# Designing a nanobody against an Arm DNA-binding domain-containing protein

The target, an Arm DNA-binding domain-containing protein from an unclassified Algoriphagus: MSSATELPLKMYRTKYVLKNPSKKTGIGKIAIEIYFSRDGKRERMYLPTGEEIPEKFWLNGVISKSYPQKGSLFRRLEEKLFELKQKLYQWEKELGFLTVDLIKTKLAE

The starting nanobody, numbered sequentially rather than by an antibody scheme: QVQLQESGGGLVQAGGSLRLSCAASGSEYEIGFMGWYRQAPGKQREFVAISGFTSINYAGSVKGRFTISRDNAKNTVYLQMNSLEPEDTAVYYCNVQQLGTEYWGQGTQVTVSA

Folding the sequences together gives this model.
């Protein structure tokens, strides 16, 4: 979908990334990447989800259908992302914009 | 990949009710977020309501009048709009999110006459 004239939630993007799979077990840690591209500046930050998955079941942001716990993991991840995006919405509304530094400040409060 | 079909908009008198529907198709996974935004002429698009798997949130201007619900078996989200006011006149957009990717509907017009 790309034909809408203005989408106010496009000032930042989120995605899941898998971080540092263990060489011993193959297990990586799932994080949420927040990416900002505004006025030619690009910033990103990573927030831990507390969730893990073996790398072989992680297909570039997608949980393999063969992963036995895919349903429960998917739901836990999406609830964490839901809560994060609600906070980002409120902070952007209060502050008028978002940056990595602002988010770090708000999360430390 | 995810396709959205909105329905249920139309013309209604103030105090009336409408129910919007948005069906998502083409997804290999359950839809994580399903919700509604609206845009009135000359205004920026604004948040109305959103549903995750267990959590629901509403904009303050619609709390108590609008109810969001979803049918996960049909990947469909609904917006029950009661006690409609002329200020609710807008194009209502379905928004869904799956694994960080957002999808938007084409919009359905809601017009509330005095």
């Amino acid at each position: 979908m790309s034909s809408a004239t203005e989408l106010p939630l496009k000032m930042y993007r989120t995605k899941y990334v898998l971080k540092n799979p263990s060489k011993k077990t193959g297990i990586g840690k799932i994080a949420i990447e927040i990416y900002f591209s505004r006025d030619g500046k690009r910033e990103r930050m990573y927030l831990p989800t507390g969730e893990e998955i073996p790398e072989k079941f992680w297909l570039n942001g997608v949980i393999s259908k063969s992963y036995p716990q895919k349903g429960s993991l998917f739901r836990r991840l999406e609830e964490k992302l839901f809560e994060l995006k609600q906070k980002l919405y409120q902070w952007e509304k209060e502050l008028g914009f978002l940056t990595v530094d602002l988010i770090k400040t708000k999360l430390a409060e | 990949q995810v396709q959205l079909q909105e329905s249920g908009g139309g013309l209604v008198q103030a105090g009336g009710s409408l129910r919007l529907s948005c069906a998502a198709s083409g997804s290999e996974y359950e839809i994580g977020f399903m919700g509604w935004y609206r845009q009135a002429p000359g205004k920026q698009r604004e948040f109305v309501a959103i549903s995750g798997f267990t959590s629901i949130n509403y904009a303050g201007s619609v709390k108590g009048r609008f109810t969001i619900s979803r049918d996960n078996a049909k990947n469909t989200v609904y917006l029950q709009m009661n006690s409609l006011e002329p200020e609710d006149t807008a194009v209502y957009y379905c928004n869904v999110q799956q694994l960080g990717t957002e999808y938007w509907g084409q919009g359905t017009q809601v017009t509330v006459s005095a």

Nothing here is measured in the laboratory; all structures and binding effects are computational predictions.

## The CDR loops and the target's helices

Do the binder mutations F53→L and L99→G affect binding in the first trial? They seem to: predicted binding improves. In CDR2, F53 lies against target F74, R75 and E78, with a backbone hydrogen bond to E79. Leucine keeps the packing on R75 and E78. In CDR3, L99 rests on target V62 and F74, whereas glycine only skims Y16, G61 and F74. Less bulk may let the loops settle more comfortably, though neither mutation can be credited alone. The pair becomes the incumbent, the best design so far.

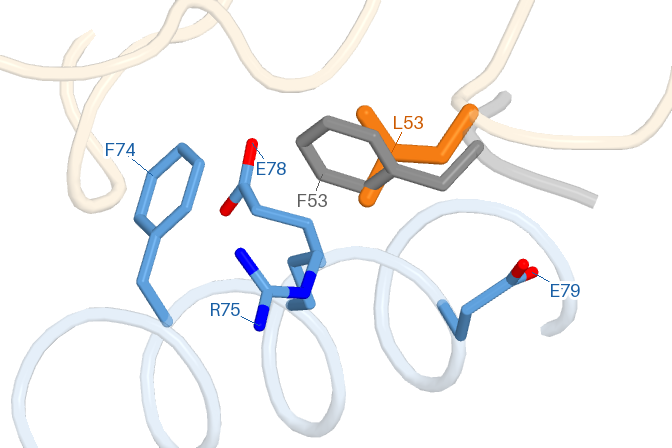
Binder F53→L beside target F74, R75, E78 and E79, with the old side chain gray, the new one orange and target residues blue. Throughout, dashed lines are the polar contacts of just the one model drawn; the discussion ignores those that don't recur across predictions.

Are Y29→Q and F33→W, both in CDR1, a gain, a loss or a wash? A predicted loss. In the incumbent, Y29 packs against target V62 and K65, and F33 against L81, F82 and K85. The variant cannot be placed reliably, so its contacts are unknown. Glutamine gives up an aromatic face and tryptophan needs more room, and either could be responsible.

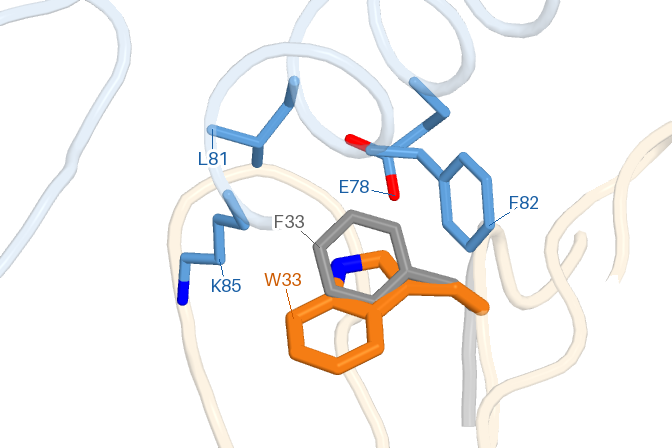
Binder F33→W with target E78, L81, F82 and K85.

Do I56→P in CDR2 and G100→L in CDR3 bring about stronger binding than the incumbent's? No, predicted binding is much weaker. Binder I56 only grazes target F82, and G100 sits lightly by T14, K15 and Y16. No trustworthy pose emerges for the variant. Proline restricts the backbone and leucine adds bulk where there was none, so the trouble may lie in loop shape.

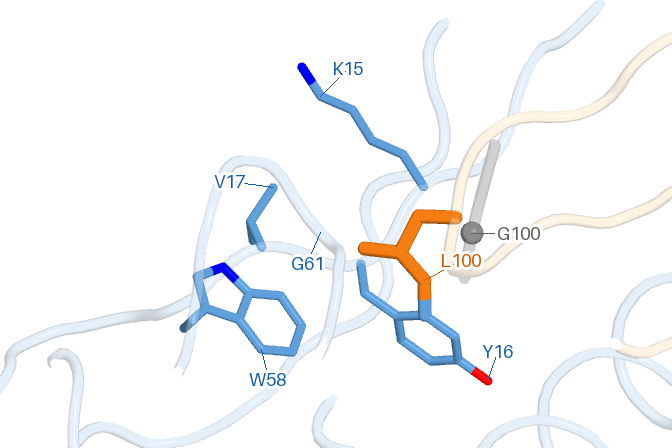
Binder G100→L with target K15, Y16, V17, W58 and G61.

## Acidic residues and the target's lysines

Does binding survive E28→I in CDR1 and E102→M in CDR3 intact? No, it is predicted to weaken. Binder E28 has slight contact with target K65, and isoleucine finds no lasting partner. Binder E102 forms a salt bridge with target K85, while methionine merely brushes T14 and K85. Binder Q97 gains a hydrogen bond to target T14, but Y29 comes off target K65 and Q39 off target P8. Removing negative charge near lysines is a plausible cause.

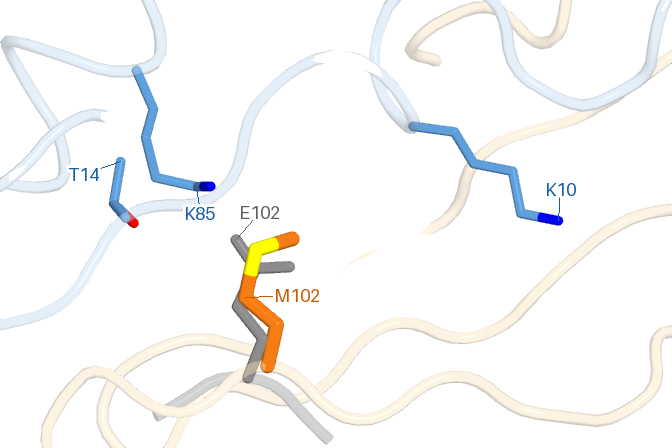
Binder E102→M with target K10, T14 and K85.

Would E28→D hurt the binder's grip on the target? No, it is predicted to improve it. Aspartate keeps the charge on a shorter side chain, and the residue now makes a backbone hydrogen bond to target K65. Elsewhere, the backbone of binder F33 and the side chain of Q97 bond to target E78, and binder G99 pairs backbone to backbone with target Y16. This lone mutation may help by reseating the loops, and it joins the incumbent.

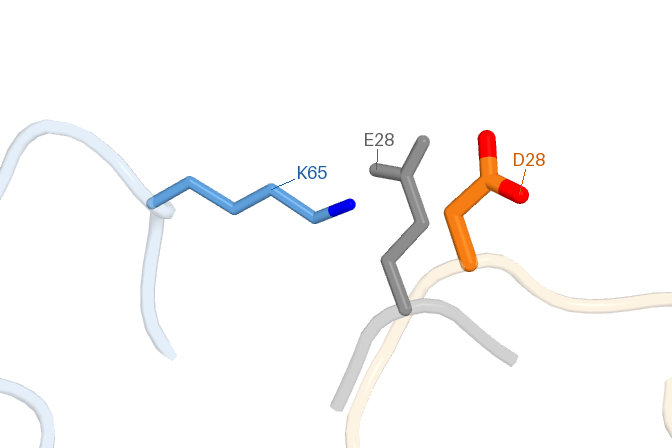
Binder E28→D with target K65.

## CDR3 and binder position 33

Would a designer regret ordering Q97→V with G100→N? Not by the prediction: binding improves. Binder Q97 bonds to target E78 and packs on L81, and valine keeps neither contact. Binder G100 offers only backbone bonds, to target T14 and K15. Asparagine nestles against target K15, Y16 and N60, hydrogen-bonding to the backbone of Y16 and to N60 through both side chain and backbone.

Binder D28 also gains packing on target K65, and F33 on target F82. The backbone bonds from binder F33 and G99 disappear, as does the bridge from E102 to target K85. Asparagine's small amide, both donor and acceptor, probably suits this polar site, but its effect is not separated from valine's. Both mutations are carried forward.

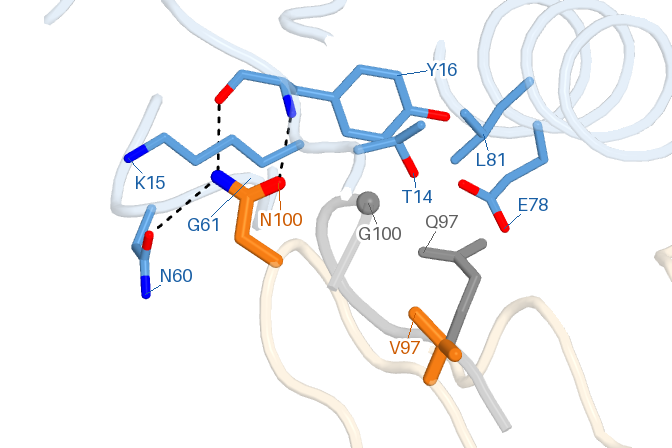
Binder G100→N and Q97→V with target T14, K15, Y16, N60, G61, E78 and L81.

Do F33→Y and G99→L make a difference to binding? They seem to: predicted binding falls sharply. Tyrosine trades binder F33's seat on target L81, F82 and K85 for packing and hydrogen bonds at E78 and F82. Binder G99 hardly meets target N60, G61 and V62, while leucine presses into Y16, I63, F74, L77 and E78. The binder shifts, and its E30 and L53 both leave target F74. The new contacts apparently come at the expense of the overall fit, and the incumbent stays.

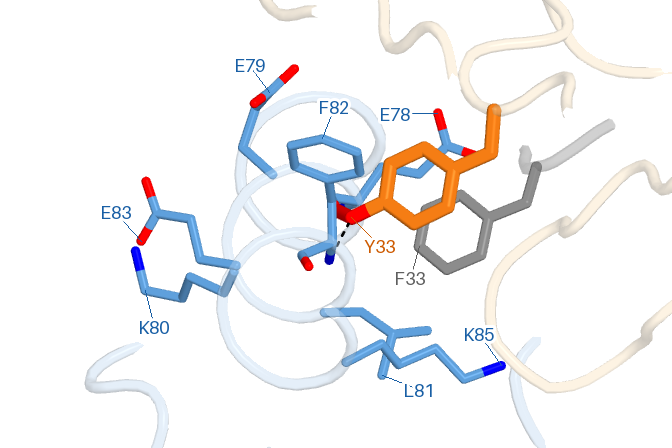
Binder F33→Y with target E78, L81, F82, K85 and their neighbors.

What about F33→L with E102→Y: gain, loss or wash? A large predicted loss. The mutations remove binder F33's ring from target L81, F82 and K85, along with the acid of E102, which in this incumbent pairs with target K10. Either removal could matter, and without a dependable pose the contacts cannot decide between them.

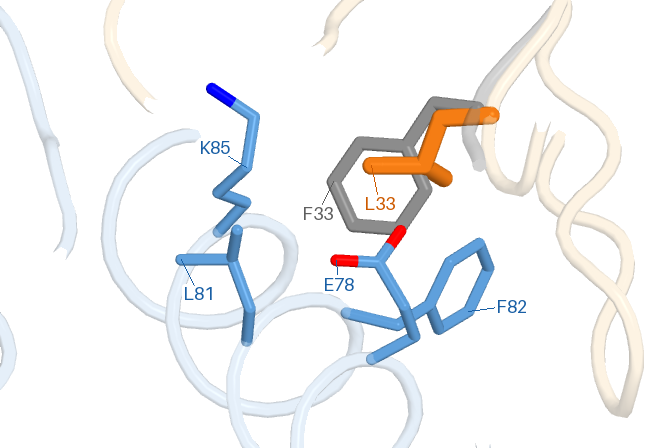
Binder F33→L, laid onto the incumbent's pose, with target E78, L81, F82 and K85.

Does pairing F33→R with G99→L give stronger binding than the incumbent's? No, the modelled binding is far weaker. Arginine keeps phenylalanine's packing on target L81 and F82 and adds a salt bridge to E78, but it brings positive charge close to K85. Leucine again fills the space by target Y16, I63, F74, L77 and E78. The pose moves, and binder N100 loses its packing and hydrogen bonds with target N60. Charge repulsion and crowding may both contribute.

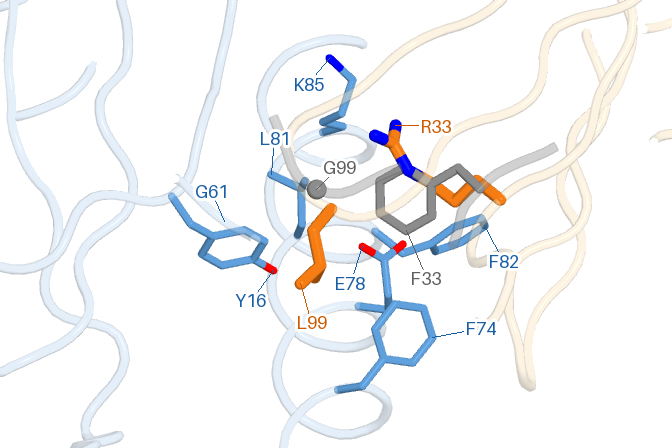
Binder G99→L and F33→R with target Y16, G61, F74, E78, L81, F82 and K85.

Does binding come through F33→Y alone intact? No, the prediction is that it weakens. Tyrosine stays on target L81 and K85 and hydrogen-bonds to K85, but it loses the packing on F82, and binder D28 slips off target K65. The hydroxyl seems a poor exchange for that aromatic contact. The drop is smaller than when G99→L accompanies the same tyrosine, which suggests that the leucine does harm of its own.

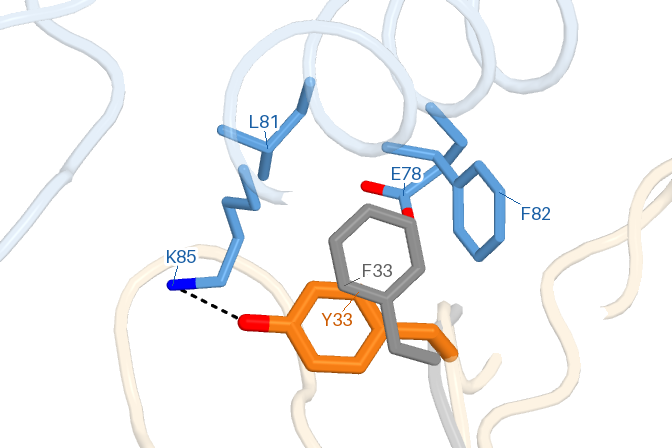
Binder F33→Y with target E78, L81, F82 and K85.

## CDR2 and the target's F82

Would the CDR2 mutations I50→G and T54→E loosen the binder's hold? No, they are expected to tighten it. Binder I50 packs on target F82, which glycine scarcely reaches. Binder T54 grazes target E79, and glutamate makes no persistent contact. Binder N57 now packs on target F82 and W104 on target K10, while F33 leaves target L81 and K85 and D28 loses its packing on target K65. Removing isoleucine may let F82 settle differently, but the contacts do not clearly explain the gain or say which mutation supplies it. This variant becomes the incumbent.

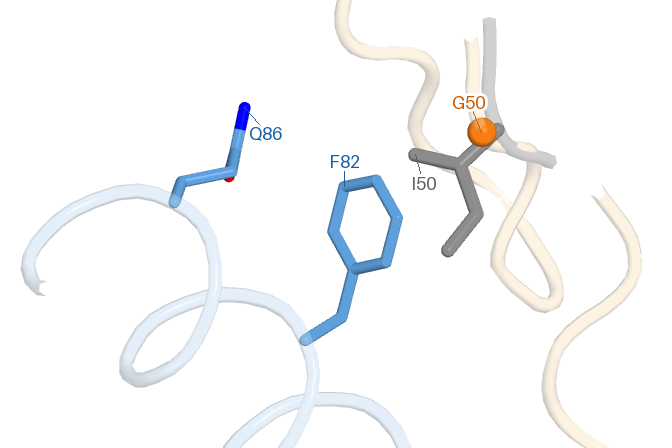
Binder I50→G with target F82 and Q86.

## The loops around the target's Y16, N60 and F82

Would G99→S be a regrettable order? Probably: predicted binding gets much worse. Binder G99 lies lightly against target Y16, N60, G61 and V62, and with serine there is no convincing pose. Since even this small side chain is costly, the position may need glycine's backbone freedom or the close approach it allows.

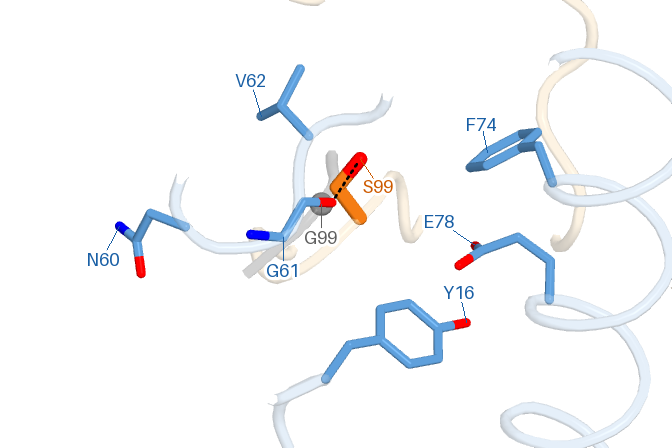
Binder G99→S with target Y16, N60, G61, V62, F74 and E78.

Is binding affected by G32→I and F33→M in CDR1? It seems so: the computed binding weakens greatly. Binder G32 just brushes target F74 and E78, and isoleucine packs on E78. Binder F33 rests on target F82, and methionine spreads across E78, L81 and F82. The binder moves: its Y29 leaves target K65 for I63, K70 and F74, its E30 leaves F74, and its Y37 leaves K10. Extra bulk at position 32 or the missing ring could be responsible.

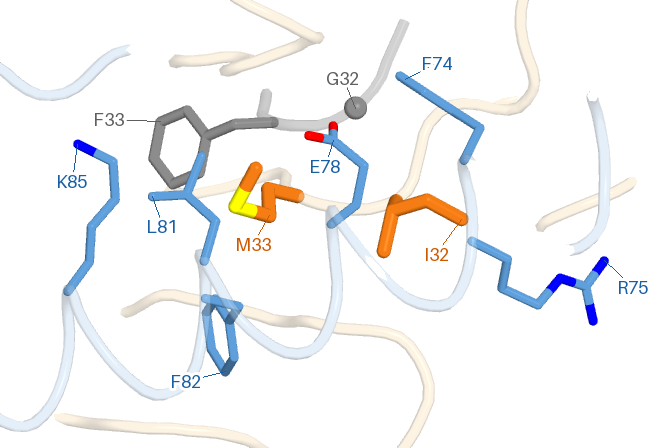
Binder F33→M and G32→I with target F74, R75, E78, L81, F82 and K85.

Is Y58→F in CDR2 with G99→Y a gain, a loss or a wash? A heavy loss, by prediction. Binder Y58 has only a glancing contact with target Y89, and phenylalanine has no steady one. Tyrosine at position 99 packs against target Y16, V62, I63 and F74, where glycine left room. The pose shifts, and despite new contacts from binder F47 and L53, N100 loses hydrogen bonds with target N60 and Y37 comes off target K10. Position 99 is the likelier cause, given the serine result.

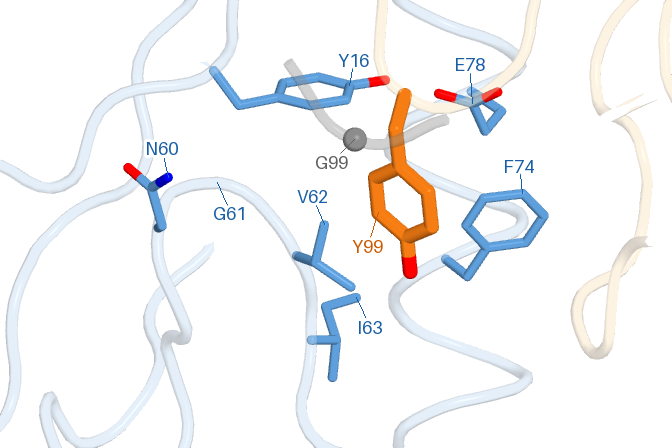
Binder G99→Y with target Y16, N60, G61, V62, I63, F74 and E78.

Do Y58→K and V97→P strengthen binding relative to the incumbent? No, they are predicted to weaken it greatly. Binder Y58 and V97 only skim target Y89 and K85, respectively, and the variant has no reliable placement, so contacts explain little. Proline may distort the base of CDR3, though lysine's part is unknown.

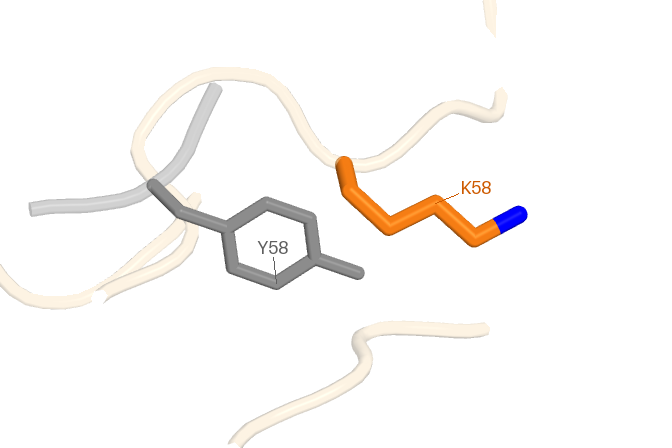
Binder Y58→K, laid onto the incumbent's pose, with no target residue close enough to draw.

Does binding survive I56→R intact? No, it suffers a large predicted drop. Isoleucine lightly touches target F82 and Q86, and arginine grazes only F82. Yet the whole binder shifts. Its E30 gains a salt bridge to target R75 and its S55 a hydrogen bond to target E79, but Y37 leaves target K10, L53 leaves target E78, and N100 loses its backbone pairing with target N60. The local contacts do not account for this; isoleucine may help hold CDR2 in shape. The incumbent is kept.

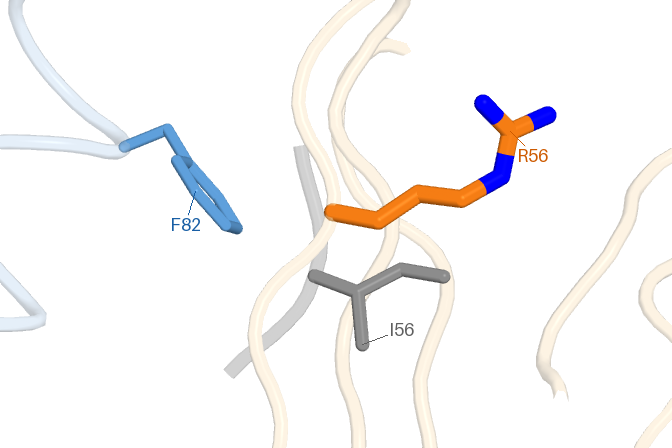
Binder I56→R with target F82.

## What this target wants

The best design carries E28→D, I50→G, F53→L, T54→E, Q97→V, L99→G and G100→N. It is predicted to bind far better than the start, with a confidently modelled interface.

Its sequence: QVQLQESGGGLVQAGGSLRLSCAASGSDYEIGFMGWYRQAPGKQREFVAGSGLESINYAGSVKGRFTISRDNAKNTVYLQMNSLEPEDTAVYYCNVVQGNTEYWGQGTQVTVSA

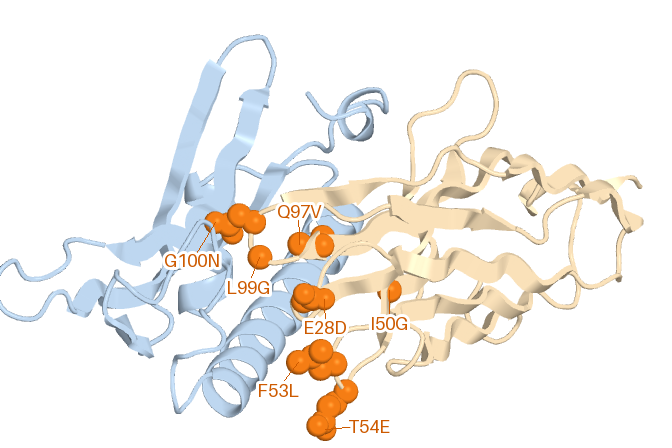
The final complex, with the target pale blue, the binder pale orange and the side chains that differ from the start as orange spheres.

The predictions favor acidic binder residues facing the target's lysines: D28 with K65, E30 with K70 and E102 with K10. On the target's helices they favor mostly nonpolar packing, with binder F33 on F82, flanked by S55 and N57, binder L53 along F74, R75 and E78, and framework F47 on Y89. Binder Y29 covers target V62 and K65, while framework Y37, R45 and W104 hold the target's L7 to K10 stretch.

In CDR3, the favored arrangement is glycine at 99 followed by a small hydrogen-bonding amide, N100, against target K15, Y16 and N60. Of the mutations retained, only E28→D is tested alone, so the others are best regarded as pairs.

The predictions argue against adding a side chain at binder position 99, replacing F33 or putting arginine at 56. Prolines at 56 and 97 and extra bulk at 32 are also suspect, though each is tried only with another mutation. Above all, they favor keeping the binder seated, since variants that gain local contacts while shifting the pose consistently fare much worse.